# Fitting a nanobody to a helix end and its adjoining loop

How can a binder grip a surface where charged side chains surround a small patch of nonpolar groups and exposed backbone? Water solvates charges and peptide groups well, so covering them without supplying partners is costly. This was the problem posed by a site on a DNA-binding protein from the Terrabacteria group.

Target sequence: MSTNDTRTTKEEEQSDLPKLSNPALRALAGAGYYRLEQLSKTTEKEIMKLHGMGPKSLDPLRRALAEKGLTFADES

Starting nanobody: QVQLQESGGGLVQAGGSLRLSCTTSGFTTSNILLSWFRQAPGEEREFVGAIKVSKGETYYADSVKGRFTISRDNAKNTFYLQMNSLKTEDTAVYYCAAVDLLYRDESGPRYWGQGTQVTVSS

Folding the sequences together gives this model.
């Protein structure tokens, strides 16, 4: 029977996120974020709304994005 | 045609300061990430920091945070890496690099300079 496991994808299995606290990783996974490219399509403000995301999680994400030639989207 | 050129490298004592410059040309948009990378002999290339041209936001590797500062001079099409409190571990060839942010590939920056040597002596 289907549960919360029905969303298994290659993106989940090929996560390229940097090391983060467990609450931050759970927040990102719960919102469907497993890859840096997905984060580049959203804003820092939207990410900070997720329960479990603290300000200290942004620096590792910003650095990892920039290393790949990506950033969070601009606020509009 | 996009071009990047570094300058300002040299020999400096540990604890000292040095400012690198990267002159840019050929960009037609402000949706650009301008970056500094470095590579020591026998090591993989390492991200140092970046500036997002559209918003002026800066990003730094943990190893340089608090010691290095990136800034940009729009009038001169130049961005800088101010390096303070230098350590022997900062010895490397420093490269400036750029990517058009509308390109969402994870392969890294598309445009690179030729590099400038920074040597920090004890």
């Amino acid at each position: 029977m289907s549960t919360n496991d029905t969303r298994t994808t290659k993106e989940e299995e090929q996560s390229d996120l940097p090391k983060l606290s467990n609450p931050a990783l759970r927040a990102l996974a719960g919102a469907g974020y497993y890859r840096l490219e997905q984060l580049s399509k959203t804003t820092e403000k939207e990410i900070m709304k997720l329960h479990g995301m603290g300000p200290k999680s942004l620096d590792p994400l910003r650095r990892a994005l920039a290393e790949k030639g990506l950033t969070f989207a601009d606020e509009s | 045609q996009v071009q990047l050129q570094e300058s300002g490298g040299g020999l400096v004592q540990a604890g000292g300061s040095l400012r690198l410059s990267c002159t840019t040309s050929g960009f037609t948009t402000s949706n650009i990430l301008l970056s500094w990378f470095r590579q020591a002999p026998g090591e993989e290339r390492e991200f140092v920091g970046a500036i997002k041209v559209s918003k002026g936001e800066t990003y730094y590797a943990d190893s340089v945070k608090g010691r290095f500062t990136i800034s940009r001079d729009n009038a001169k099409n130049t961005f800088y890496l101010q390096m303070n409190s230098l350590k022997t571990e900062d010895t490397a060839v420093y490269y400036c690099a750029a990517v058009d942010l509308l390109y969402r590939d994870e392969s890294g920056p598309r445009y690179w300079g030729q590099g400038t040597q920074v040597t920090v002596s004890s």

Every structure and outcome here was computed, and none was measured. Numbering runs sequentially along each chain, without an antibody scheme.

In the starting model, binder L33 (CDR1), F47 (framework) and Y59 (CDR2) covered the end of a target helix and the loop after it. CDR2 residues K52, S54 and K55 gathered around target D74, while CDR3 reached from target G69 and L70 to R35 and S40. A script made replacements in the best design so far, called the reference, beginning with this nanobody.

## Design 1: E106F

E106F underperformed the reference in silico. In CDR3, E106 had formed a salt bridge with target R35 while lying near the like-charged target E37. Phenylalanine removed the charge behind both attraction and repulsion, but the design had no reliable pose to show how the ring fitted.

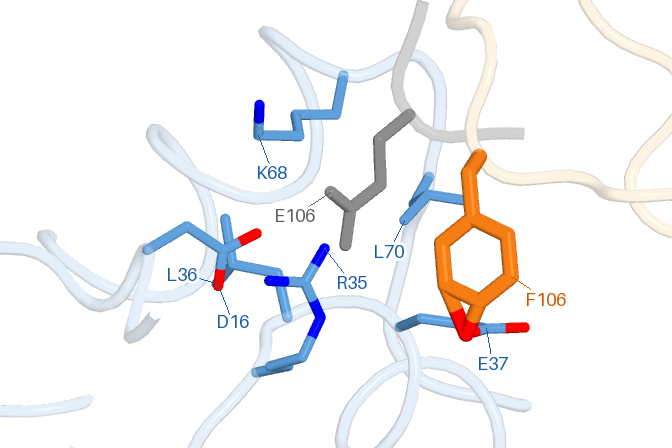
E106F near target R35 and E37, with the old side chain gray, the new one orange and target residues blue. Throughout, dashed lines are the polar contacts of just the one model drawn; the text goes by what most predictions agree on, which may be fewer bonds.

## Design 2: Y59G

With Y59G, the nanobody underperformed in silico and could not be placed with confidence. The tyrosine had rested against target R62 and T71. Glycine offers no side chain and loosens the backbone, either of which may have hurt.

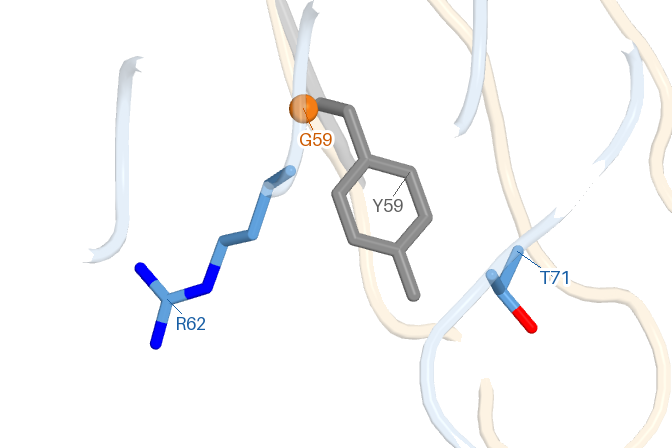
Y59G laid onto the reference pose, beside target R62 and T71.

## Design 3: L33W/R104Y

The pair L33W/R104Y underperformed in silico. Binder L33 had nestled against target A66, G69 and T71, and R104 in CDR3 had hydrogen-bonded to target S40. Tryptophan may have crowded the patch, but the pose was uncertain and neither replacement was tested alone.

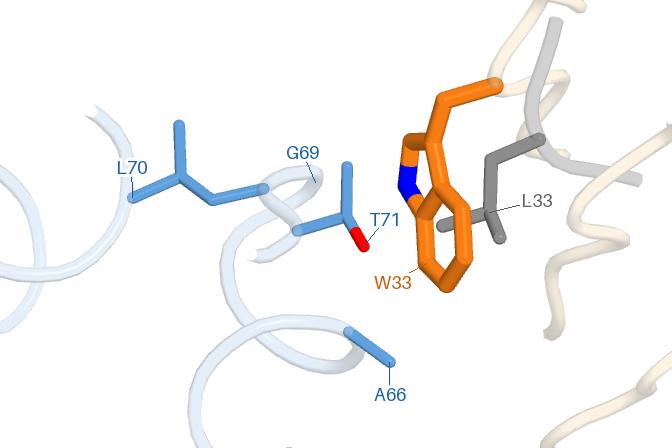
L33W beside target A66, G69, L70 and T71.

## Design 4: R104E/S107D

R104E/S107D underperformed in silico, leaving no dependable pose. It replaced the arginine bonded to target S40 and a CDR3 serine that grazed target K68. Two added carboxylates may have been unwelcome in a loop already near target E37.

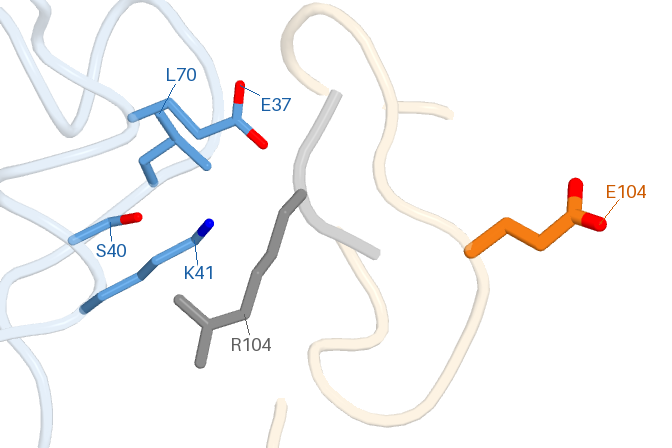
R104E laid onto the reference pose, near target E37, S40 and K41.

## Design 5: K55N/L101Y

K55N/L101Y roughly matched the reference in silico and was not kept. Binder position 55 gave up its contact with target D74, while position 101 in CDR3 exchanged target L70 for D74. The pose shifted, bringing binder N31, L33 and P109 against target D74, L70 and G69, respectively, and parting binder Y59 from target T71. Gains and losses plausibly cancelled.

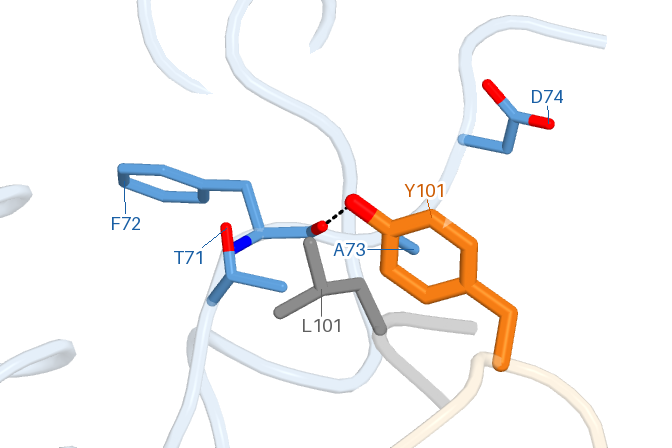
L101Y near target T71 and D74, with the old binder laid onto the new pose.

## Design 6: L33N/R104T

In silico, L33N/R104T underperformed the reference. Asparagine put a polar amide where leucine had covered target A66 and G69, and threonine was probably too short to reach target S40. Without a trustworthy pose, either explanation remained possible.

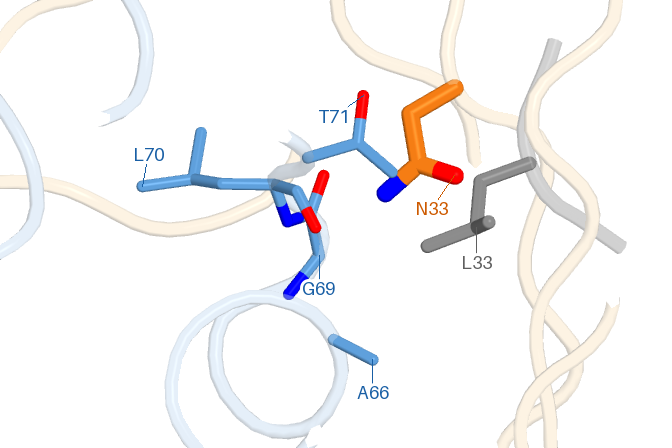
L33N with target A66, G69, L70 and T71.

## Design 7: R104L/S107T

The design carrying R104L/S107T underperformed in silico, and its placement was unresolved. Leucine's side chain could not reproduce the hydrogen bond to target S40, whereas threonine kept a hydroxyl at the position near target K68.

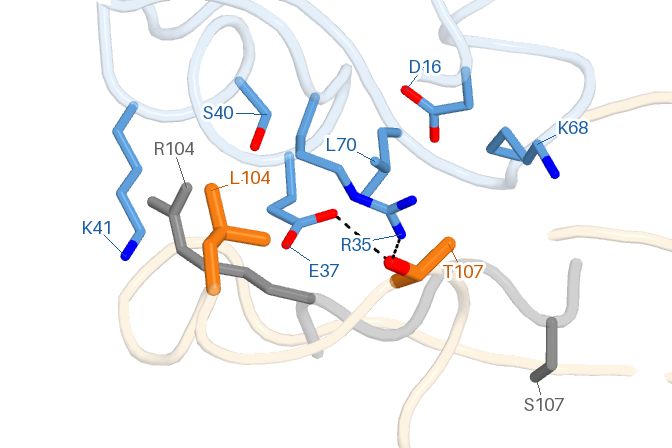
R104L/S107T with target residues including S40 and K68.

## Design 8: R104V

R104V alone underperformed in silico, with no convincing pose. This isolated position 104 and suggested that arginine's reach, charge or bond to target S40 mattered in the starting nanobody. Tyrosine, glutamate, threonine and leucine there had fitted the same pattern, though each came with a second replacement.

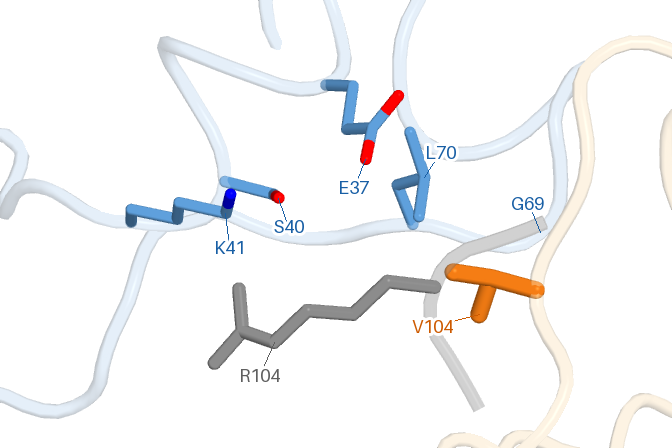
R104V near target E37, S40 and K41.

## Design 9: K52N/D105W

Combining K52N/D105W gave a design that underperformed in silico and lacked a clear pose. Binder K52 had hydrogen-bonded to target T71 and the F72 backbone and formed a salt bridge with target D74. A short, neutral asparagine could hardly do all three. Tryptophan also added bulk in CDR3, where D105 had only brushed target K68 and L70.

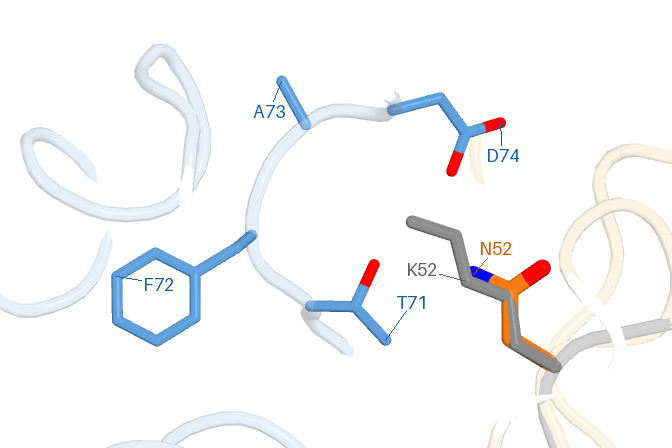
K52N laid onto the reference pose, beside target T71, F72 and D74.

## Design 10: S54Q/E106H

S54Q/E106H underperformed in silico. Binder S54 had hydrogen-bonded to target D74, and binder E106 had paired with target R35. The longer glutamine and mostly neutral histidine may have disrupted these contacts, although the model was too uncertain to tell.

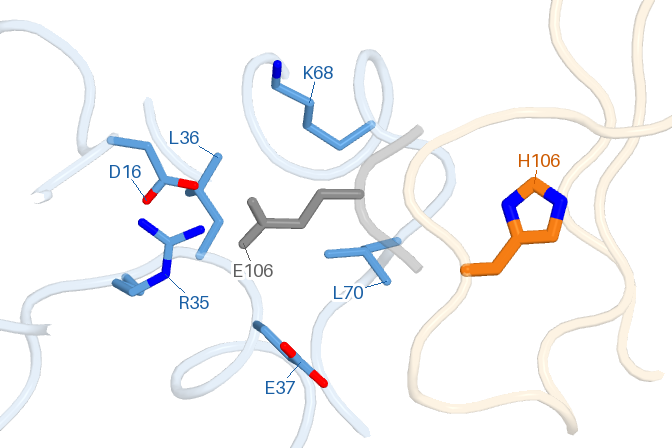
E106H laid onto the reference pose, near target R35 and E37.

## Design 11: L33H/A50D

With L33H/A50D, the design underperformed in silico and found no secure placement. Both binder positions had faced target A66, with A50 in CDR2 making only slight contact. A methyl group offers polar side chains nothing in return for lost water, which may explain the result.

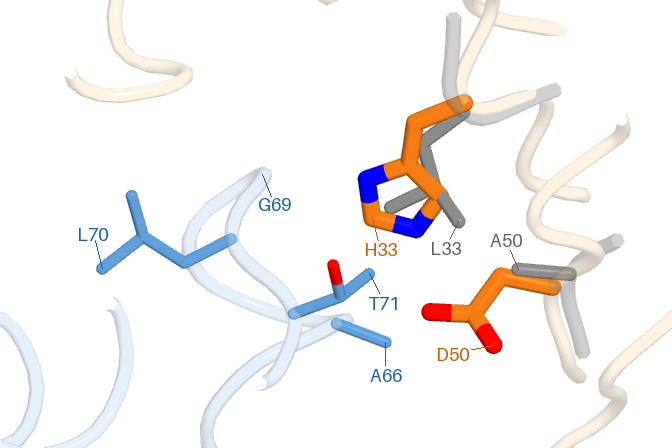
L33H/A50D laid onto the reference pose, near target A66, G69 and T71.

## Design 12: K52Y/E106D

K52Y/E106D underperformed in silico, and its contacts could not be assigned. Tyrosine lacked the ammonium group that had engaged target T71, F72 and D74. Aspartate kept the charge at binder position 106 but shortened its reach toward target R35. Either could have contributed.

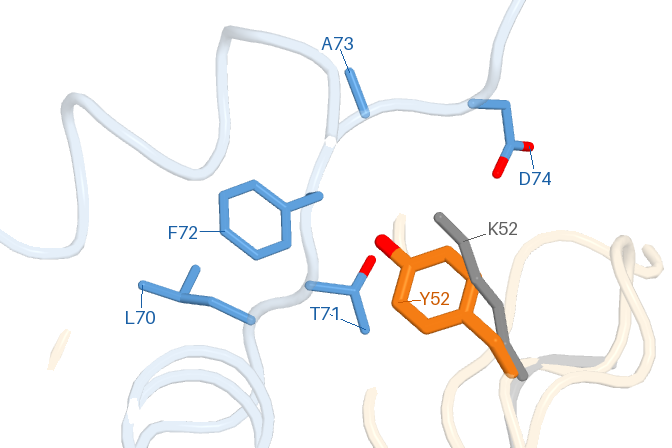
K52Y laid onto the reference pose, beside target T71, F72 and D74.

## Design 13: S107T

S107T outperformed the starting nanobody in silico and became the reference. Threonine, like serine, only skimmed target K68, so the contacts did not explain the gain. The result did point to R104L as the liability in design 7.

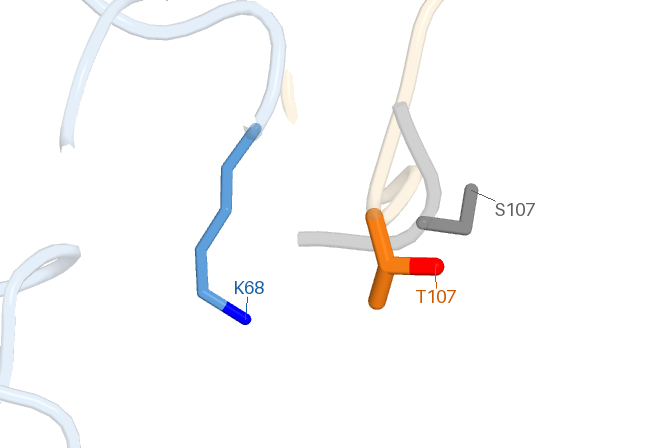
S107T beside target K68.

## Design 14: V99S/D105S

V99S/D105S outperformed the reference in silico by a wide margin, and both replacements were carried forward. In CDR3, S99 lay against target G69, as valine had. Binder S105 lightly touched target K68 and L70, where the reference's aspartate had made no stable contact, and binder E106 regained a salt bridge with target R35. A small hydroxyl may have suited the exposed backbone, or removing a charge may have settled CDR3, but the two effects were not separated.

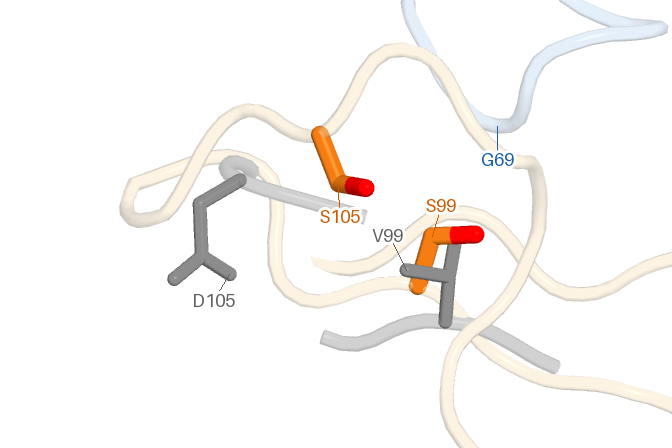
V99S/D105S with target G69.

## Design 15: K52Y/K55R

In silico, K52Y/K55R underperformed severely, yielding no credible pose. Binder K52 had held target T71, F72 and D74, with binder K55 leaning on the last of these. Arginine preserved the charge at 55, so losing K52 seemed the likelier cause, in line with designs 9 and 12, though it was never replaced alone.

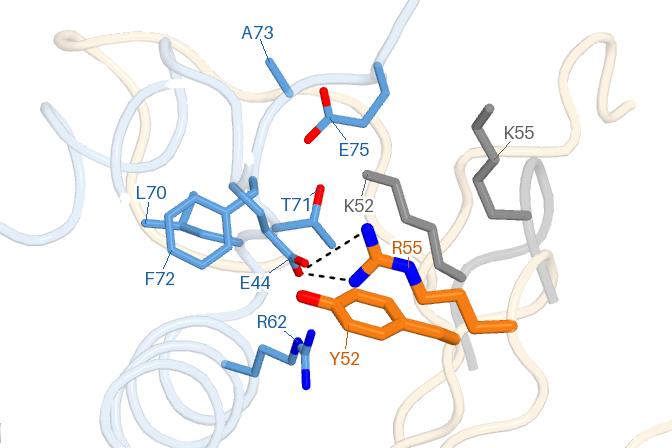
K52Y/K55R with target residues including T71, F72 and E75.

## Design 16: T107S/P109Y

T107S/P109Y outperformed the reference in silico and took its place. In CDR3, P109 had only grazed target E67, K68 and G69. Tyrosine lay against target A66, K68 and G69 and hydrogen-bonded to the A66 backbone, while the restored binder S107 brushed target K68.

Binder S99 also gained a hydrogen bond to the target G69 backbone, and binder E106 lost its contacts with target R35 and E37. Helix ends often expose unpaired carbonyls, making tyrosine a plausible source of the gain, though it was not tested separately.

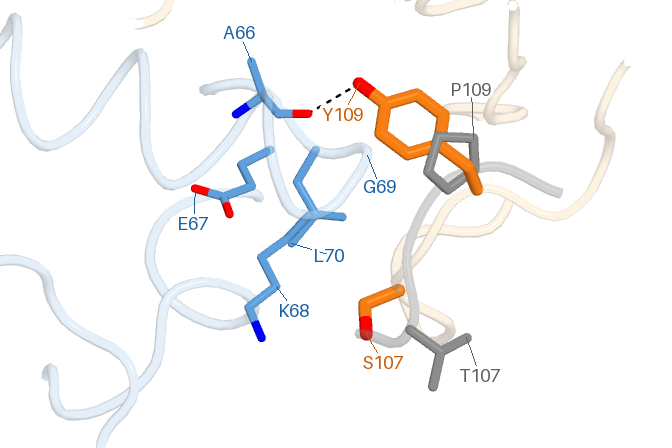
T107S/P109Y beside target A66, E67, K68, G69 and L70.

## Design 17: S99R/S105P

S99R/S105P underperformed in silico and was set aside. Arginine kept the hydrogen bond to the target G69 backbone, and neither residue at 105 made a lasting contact. However, binder K55, Y59 and L101 lost their packing against target D74, T71 and L70, respectively. Arginine's bulk or proline's rigidity may have disturbed the wider fit.

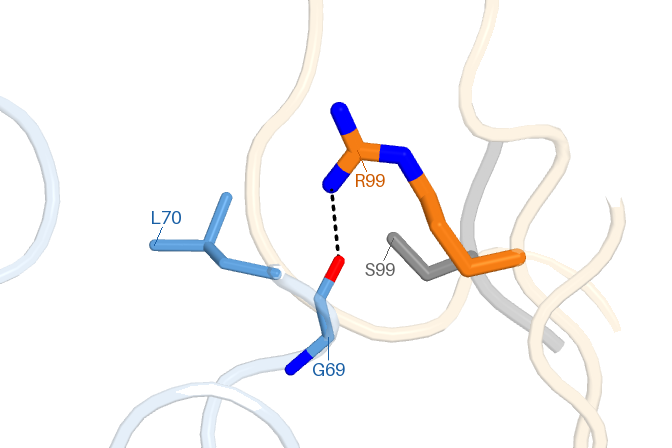
S99R beside target G69 and L70.

## The resulting nanobody: V99S/D105S/P109Y

Design 16 was the best overall, far outperforming the start in silico with a confidently predicted interface. It carried V99S/D105S/P109Y, position 107 having returned to serine.

Final sequence: QVQLQESGGGLVQAGGSLRLSCTTSGFTTSNILLSWFRQAPGEEREFVGAIKVSKGETYYADSVKGRFTISRDNAKNTFYLQMNSLKTEDTAVYYCAASDLLYRSESGYRYWGQGTQVTVSS

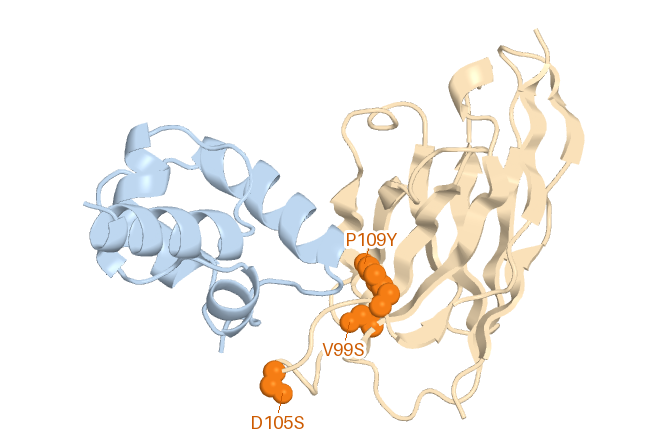
The whole final complex, with the target pale blue, the binder pale orange and the side chains of V99S/D105S/P109Y as orange spheres.

## What the predictions favored

The predictions favored close coverage of target A66 through D74, with hydrogen bonds to exposed backbone. In the best binder, a lysine at 52 engaged target T71, F72 and D74, a small serine at 99 bonded to target G69, and a tyrosine at 109 combined packing with a bond to target A66. Nonpolar and aromatic side chains at binder L33, F47, Y59 and L101 supplied the surrounding packing, and binder D62 paired with target R63.

Serine at binder position 105 accompanied the largest gain without holding a steady contact. Arginine at 104 appeared worth keeping, although its bond to target S40 was absent from the final interface.

The models argued against glycine at 59, valine at 104 and phenylalanine at 106, each tested alone. With less certainty, because the replacements came in pairs, they also argued against replacing binder K52, putting bulky or polar groups at 33, and combining a long side chain at 99 with proline at 105.